# A minibinder against ferredoxin:thioredoxin reductase

The surface covered on ferredoxin:thioredoxin reductase from Spirochaetota combines a helical face bearing acidic and aromatic side chains with neighboring cysteine-containing loops. An 81-residue minibinder lies across it. All structures and binding effects here come from prediction rather than experiment.

Target sequence: MTDRTEEQTNQFIRKVAEKRGWVPNPDAAFVESLAEGLTVNVNRYGYYLCPCRDGEGNRSDDTDIVCPCAYAAQDIREYGQCFCGLFLSPEKGRDNPEVAQIPERRYRQS

Starting binder: QFRRLAIELVRFMIEDPEGSRRFARRYGLRSDYRRARVMLDALRRKGISDPSEIADFFLSHSYYGDIFRELVAHYAEYLRQ

The predicted pose of the binder on its target:
Amino acid sequence: MTDRTEEQTNQFIRKVAEKRGWVPNPDAAFVESLAEGLTVNVNRYGYYLCPCRDGEGNRSDDTDIVCPCAYAAQDIREYGQCFCGLFLSPEKGRDNPEVAQIPERRYRQS
Amino acid sequence: QFRRLAIELVRFMIEDPEGSRRFARRYGLRSDYRRARVMLDALRRKGISDPSEIADFFLSHSYYGDIFRELVAHYAEYLRQ
């Protein structure tokens, strides 16, 4: 098994944003910190476990918080950002890219 | 006084990672802790290891500030036990 690099994680982030119609947070230092966390997680667990949540460390329990997490689309629609602040809506990225803490959606009944 | 607690919490996270994680779990702050930990570890990898500098970074940050203040508030309660 060959360890993933932070550059590969950055490529993953851009591909996700392009595919989903989101933009990465323009704050390069902020994104770098999340990319470092994602890189550690993919090398430790074999998948890009969310760096901002405490996972179980196995794919079946962590499926909903593998980046991009299951909650990202709804959070971006509602708040303009995902929980970690890694991905923004295009509108927020242009107009007001500063991220803030948002409520955790993971355990809410929908 | 609040800032002093913030510095002490950073020191706790550095010196006793498992103990600080247990503290966060006890108060239902797992997500807050993980987000603070990600940035703390990133700052330390860049050579910023002084707890006062790290605490000041957290408290002044638009994203980490509210997250970290919540941790500090519960840390004050934790210490009273």

Each candidate is compared with the reference, the best design so far. Substitutions are always in the binder.

## Aromatic contacts and helix 3

Problem: What does arginine in place of Tyr64 do?

Solution: It is predicted to weaken binding. Tyr64, in helix 5, rests against the target's Phe30, and the candidate has no reliable bound pose. A charged chain probably replaces that ring contact poorly.

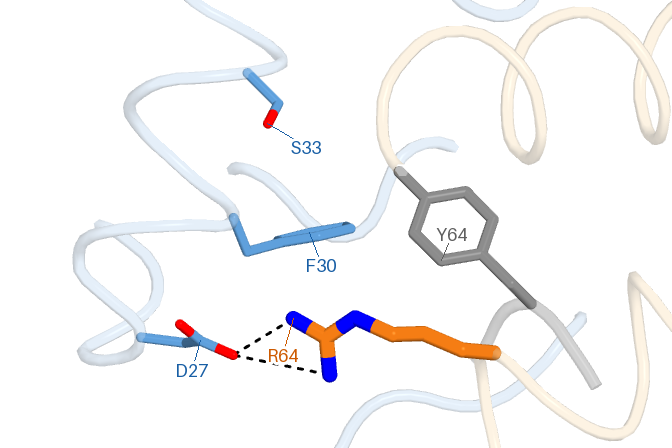
Arginine in place of Tyr64 near Phe30, with the old side chain gray, the new one orange and target residues blue. Dashes in these pictures mark polar contacts in a single prediction; some don't hold up in repeat predictions, and the text doesn't count them.

Problem: How do proline in place of Arg25 and aspartate in place of Tyr63 fare?

Solution: Together they are predicted to weaken binding. Tyr63, on a loop, packs against the target's Phe30, Cys84, Val99 and Ala100 and hydrogen-bonds to its Phe83 backbone. Aspartate is short and charged for that site, while proline could disturb helix 2. No dependable pose emerges, and either could be responsible.

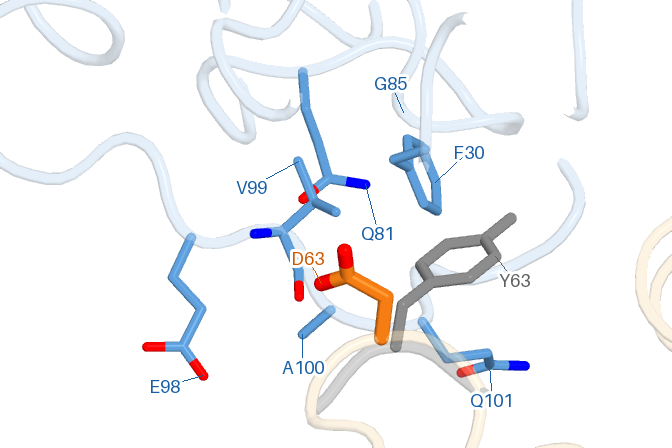
Aspartate in place of Tyr63, overlaid on the reference pose near target Phe30, Val99 and Ala100.

Problem: What about glutamine in place of Arg35?

Solution: Predicted binding weakens, and the pose becomes uncertain. Arg35, in helix 3, lies against the target's Cys52 and Phe83; in this setting, a shorter side chain may reach them less well.

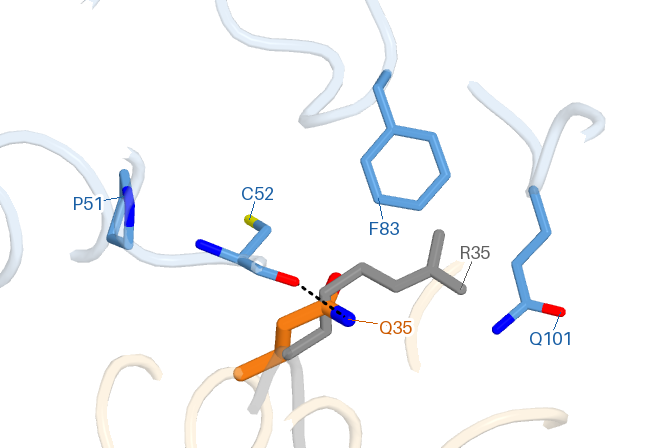
Glutamine in place of Arg35 near target Cys52 and Phe83.

Problem: Does serine in place of Asp32 matter?

Solution: Predicted binding is essentially unchanged. Aspartate only grazes the target's Gln101 and serine makes no lasting contact, suggesting a peripheral position. The reference stays.

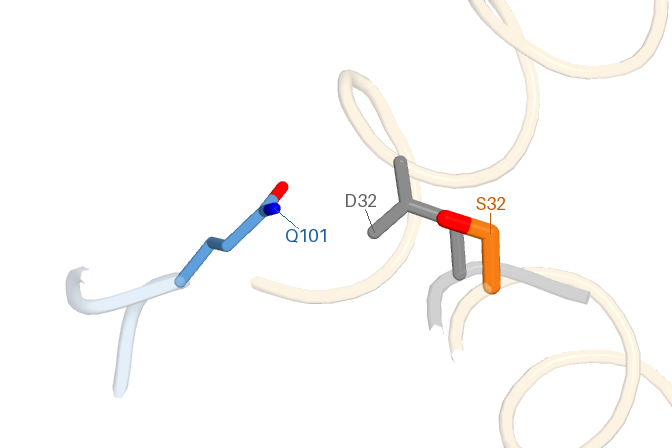
Serine in place of Asp32 near target Gln101.

Problem: What follows from lysine in place of Arg21 and tyrosine in place of Arg35?

Solution: The pair is predicted to weaken binding, leaving no trustworthy pose. Lysine keeps the charge of Arg21, which brushes the target's Asp54. Tyrosine may be too rigid beside the target's Cys52 and Phe83, though the two effects are inseparable.

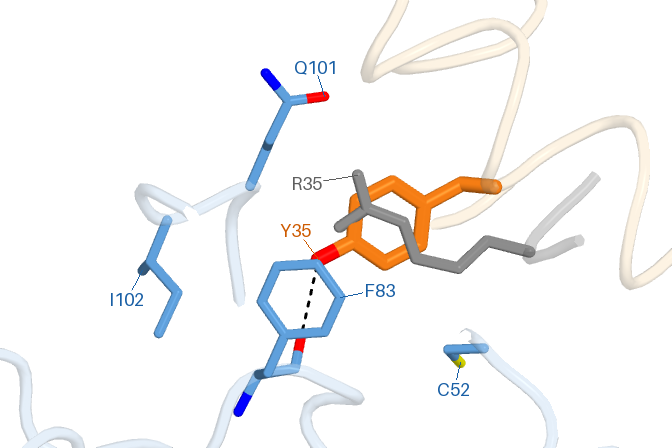
Tyrosine in place of Arg35 near target Cys52 and Phe83.

## The hydrophobic center

Problem: How do methionine in place of Val38, alanine in place of Tyr63 and phenylalanine in place of Ile67 combine?

Solution: They are predicted to weaken binding. Val38 meets the target's Pro51 and Ile67 its Gln101. Enlarging both while removing the Tyr63 ring could spoil the fit, but without a credible pose the cause is unclear.

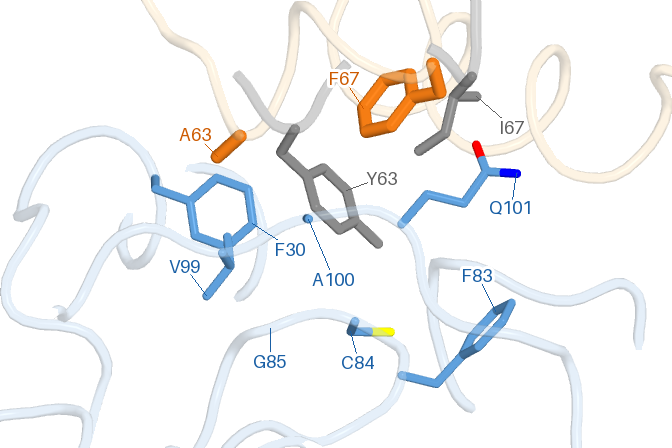
Alanine in place of Tyr63 and phenylalanine in place of Ile67 near target Phe30, Val99 and Gln101.

Problem: And phenylalanine in place of Arg35 with glutamate in place of Ile67?

Solution: Weaker binding is predicted, with the binder's placement unresolved. A stiff ring replaces a flexible chain beside the target's Cys52, and a charge replaces nonpolar packing on its Gln101. Either might fit badly.

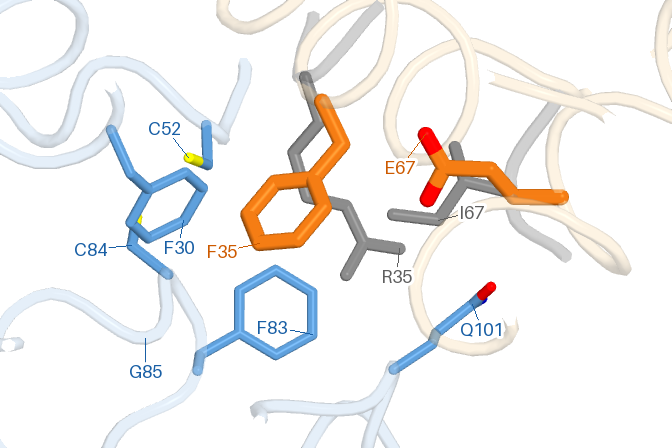
Phenylalanine in place of Arg35 and glutamate in place of Ile67 near target Cys52, Phe83 and Gln101.

Problem: What comes of glutamate in place of Ser31, asparagine in place of Val38 and leucine in place of Tyr64?

Solution: The trio is predicted to weaken binding and yields no convincing pose. Ser31 hydrogen-bonds to the target's Glu104, which could repel glutamate. The other substitutions put a polar group by the target's Pro51 and remove a ring from beside its Phe30.

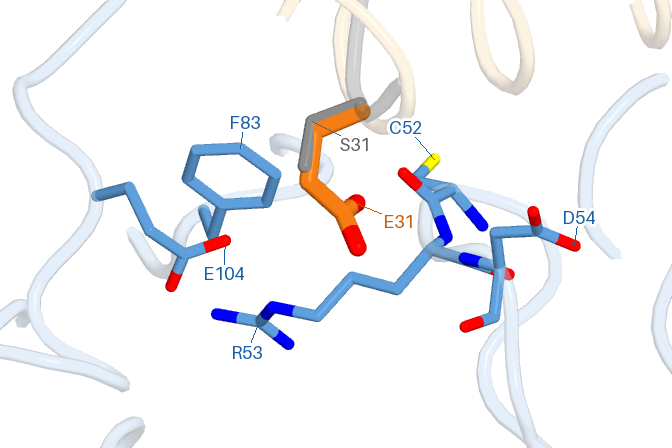
Glutamate in place of Ser31, overlaid on the reference pose near target Phe83 and Glu104.

Problem: What happens with tryptophan in place of Tyr63?

Solution: This substitution is predicted to weaken binding, and no pose is well defined. Tryptophan is bulkier and lacks the hydroxyl that probably bonds to the target's Phe83 backbone, so aromatic character alone seems insufficient.

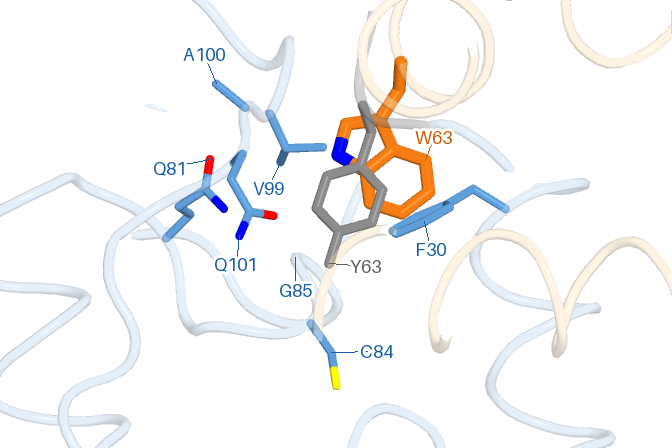
Tryptophan in place of Tyr63 near target Phe30, Cys84 and Val99.

## The acidic flanks and the Cys52 loop

Problem: How do lysine in place of Arg25, histidine in place of Arg45 and glutamine in place of Lys46 perform?

Solution: Predicted binding weakens. Arg25 has no stable contact, but Arg45 and Lys46 form salt bridges with the target's Glu36 and Glu32, respectively. Losing both charges may explain why the pose is unsettled.

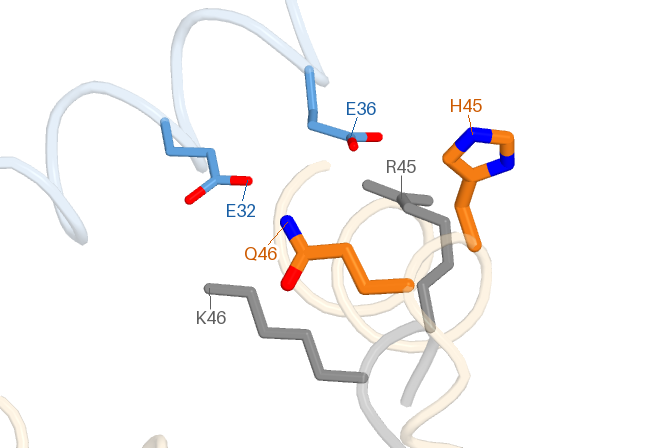
Histidine in place of Arg45 and glutamine in place of Lys46 near target Glu32 and Glu36.

Problem: What does alanine in place of Arg34 do?

Solution: It is predicted to strengthen binding greatly, and this candidate becomes the reference. Arginine packs against the target's Cys52, Arg53 and Asp54; alanine keeps the first two. The binder's Arg21 and Arg30 now hydrogen-bond to the target backbone at Gly55 and Asp54, respectively, and Arg30 forms a salt bridge with Glu56. Removing bulk and charge near Arg53 plausibly lets the binder settle against this loop, outweighing contacts lost by its Met39, His61 and Ser62.

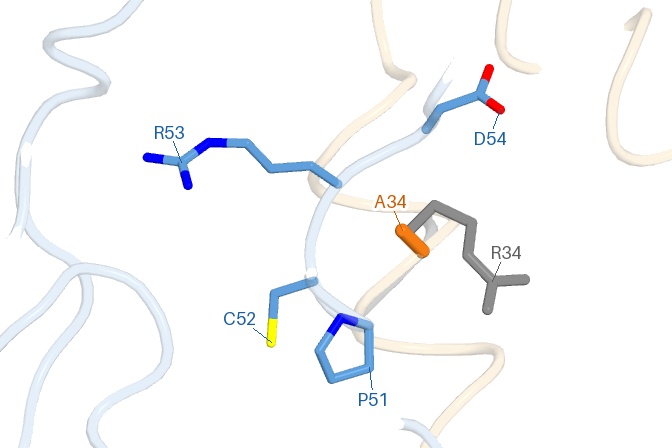
Alanine in place of Arg34 near target Cys52, Arg53 and Asp54.

Problem: How does glutamine in place of Arg35 fare alongside Ala34?

Solution: Here it is predicted to strengthen binding, and it is kept. Like arginine in this reference, glutamine touches the target's Cys52 and Phe83 and hydrogen-bonds to its Gln101. The binder also gains hydrogen bonds from Ser31 to Glu104 and from Tyr63 to the Phe83 and Cys84 backbone. Ala34 is the only difference from the earlier attempt, so the smaller side chain apparently suits the adjusted fit.

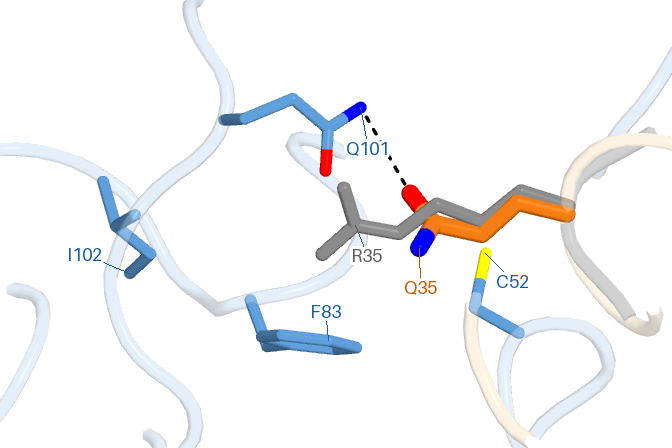
Glutamine in place of Arg35 near target Cys52, Phe83 and Gln101.

## The target helix and surrounding contacts

Problem: What about histidine in place of Lys46?

Solution: It is predicted to weaken binding sharply. Lysine by now only skims the target's Glu32, whereas histidine hydrogen-bonds to Glu32 and Glu36. However, the binder's Arg21 and Tyr63 lose their bonds to the target backbone, suggesting that the local gain disturbs the wider fit.

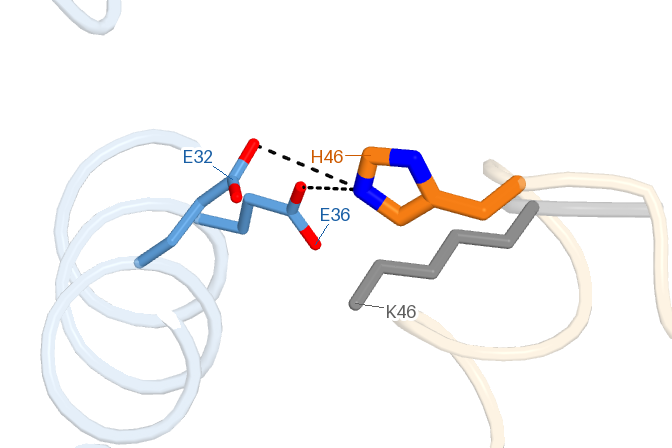
Histidine in place of Lys46 near target Glu32 and Glu36.

Problem: What follows from serine in place of Ala42 and threonine in place of Phe58?

Solution: The pair is predicted to strengthen binding and carries forward. Serine retains alanine's packing on the target's Ser33 and adds hydrogen bonds to Ser33 and Glu36, though Tyr63 loses its bond to the target's Cys84. Neither residue at position 58, in helix 4, holds a target contact. The new hydroxyl at 42 is a plausible contributor, but is not tested alone.

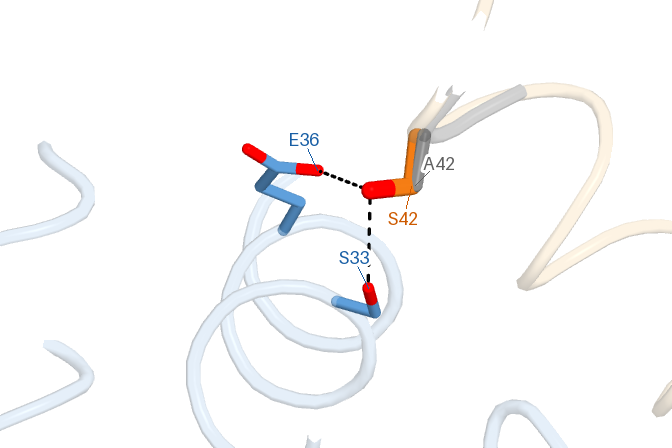
Serine in place of Ala42 near target Ser33 and Glu36.

Problem: How do leucine in place of Met39, histidine in place of Lys46 and valine in place of Ile67 combine?

Solution: They are predicted to strengthen binding, giving a new reference. Leucine drops methionine's faint contact with the target's Ser33, histidine bonds to Glu36 alone, and valine preserves packing on Gln101. The binder's Gln35 and Tyr63 backbone pick up hydrogen bonds to Gln101, and its His61 returns to Phe30. Histidine's effect seems to depend on its surroundings, and no single substitution can claim the gain.

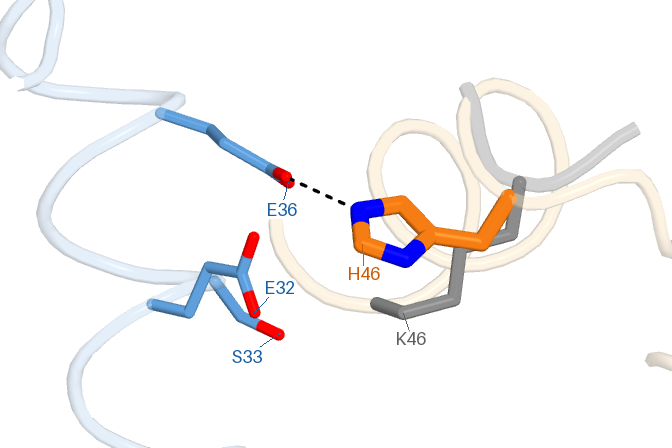
Histidine in place of Lys46 near target Glu32, Ser33 and Glu36.

Problem: What comes of tyrosine in place of Ser31, glutamate in place of Gln35 and histidine in place of Tyr63?

Solution: Much weaker binding is predicted, with no reliable pose. Tyrosine may crowd the target's Phe83, glutamate alters the group bonding to its Gln101, and histidine probably cannot match Tyr63's reach. Their individual effects are unknown.

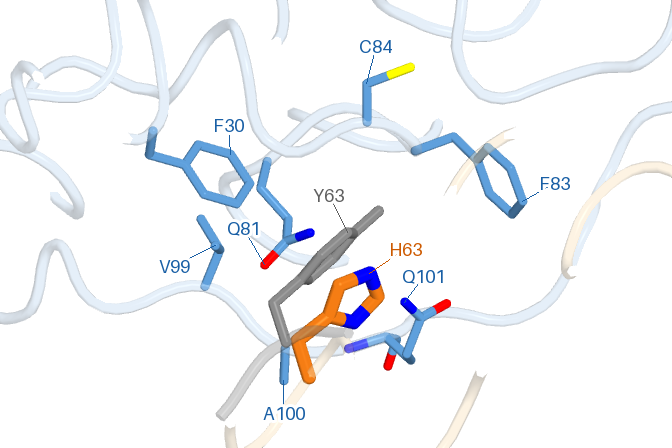
Histidine in place of Tyr63, overlaid on the reference pose near target Phe30, Phe83 and Gln101.

## What the target wants

The best design carries Ala34, Gln35, Leu39, Ser42, His46, Thr58 and Val67. It has a confidently modelled interface and is predicted to bind far more strongly than the start.

Final binder: QFRRLAIELVRFMIEDPEGSRRFARRYGLRSDYAQARVLLDSLRRHGISDPSEIADFTLSHSYYGDVFRELVAHYAEYLRQ

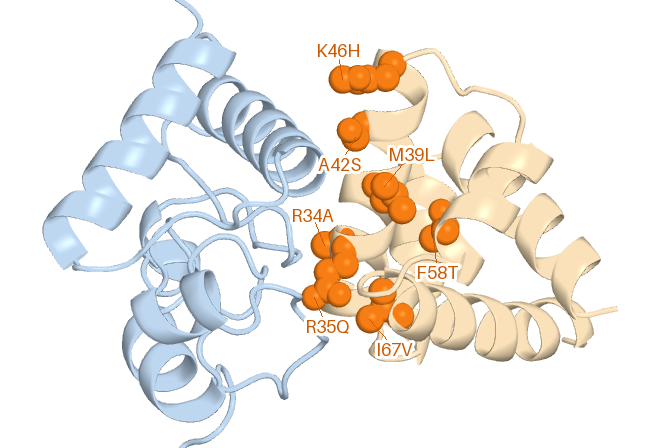
The final complex, with the target pale blue, the binder pale orange and side chains that differ from the start as orange spheres.

The predictions favor tyrosines at binder positions 63 and 64 against the target's Phe30, with Tyr63 also bonding to the Phe83 backbone. They favor a small residue at 34 beside the target's Cys52 and Arg53 and, once that is present, glutamine at 35. The best model also keeps compact Ser31, Val38 and Val67 against the target's Phe83, Pro51 and Gln101, respectively.

On the flanks, binder arginines 21, 25 and 30 engage the target's acidic Asp54–Glu56 loop, while Ser42, Arg45 and His46 offer hydrogen bonds and positive charge to its Glu36.

The predictions argue against arginine at 34 or 64, replacing Tyr63 and, less certainly, rings at 35. Histidine at 46 is favored only with its accompanying substitutions, since a new local bond can come at the expense of the wider interface.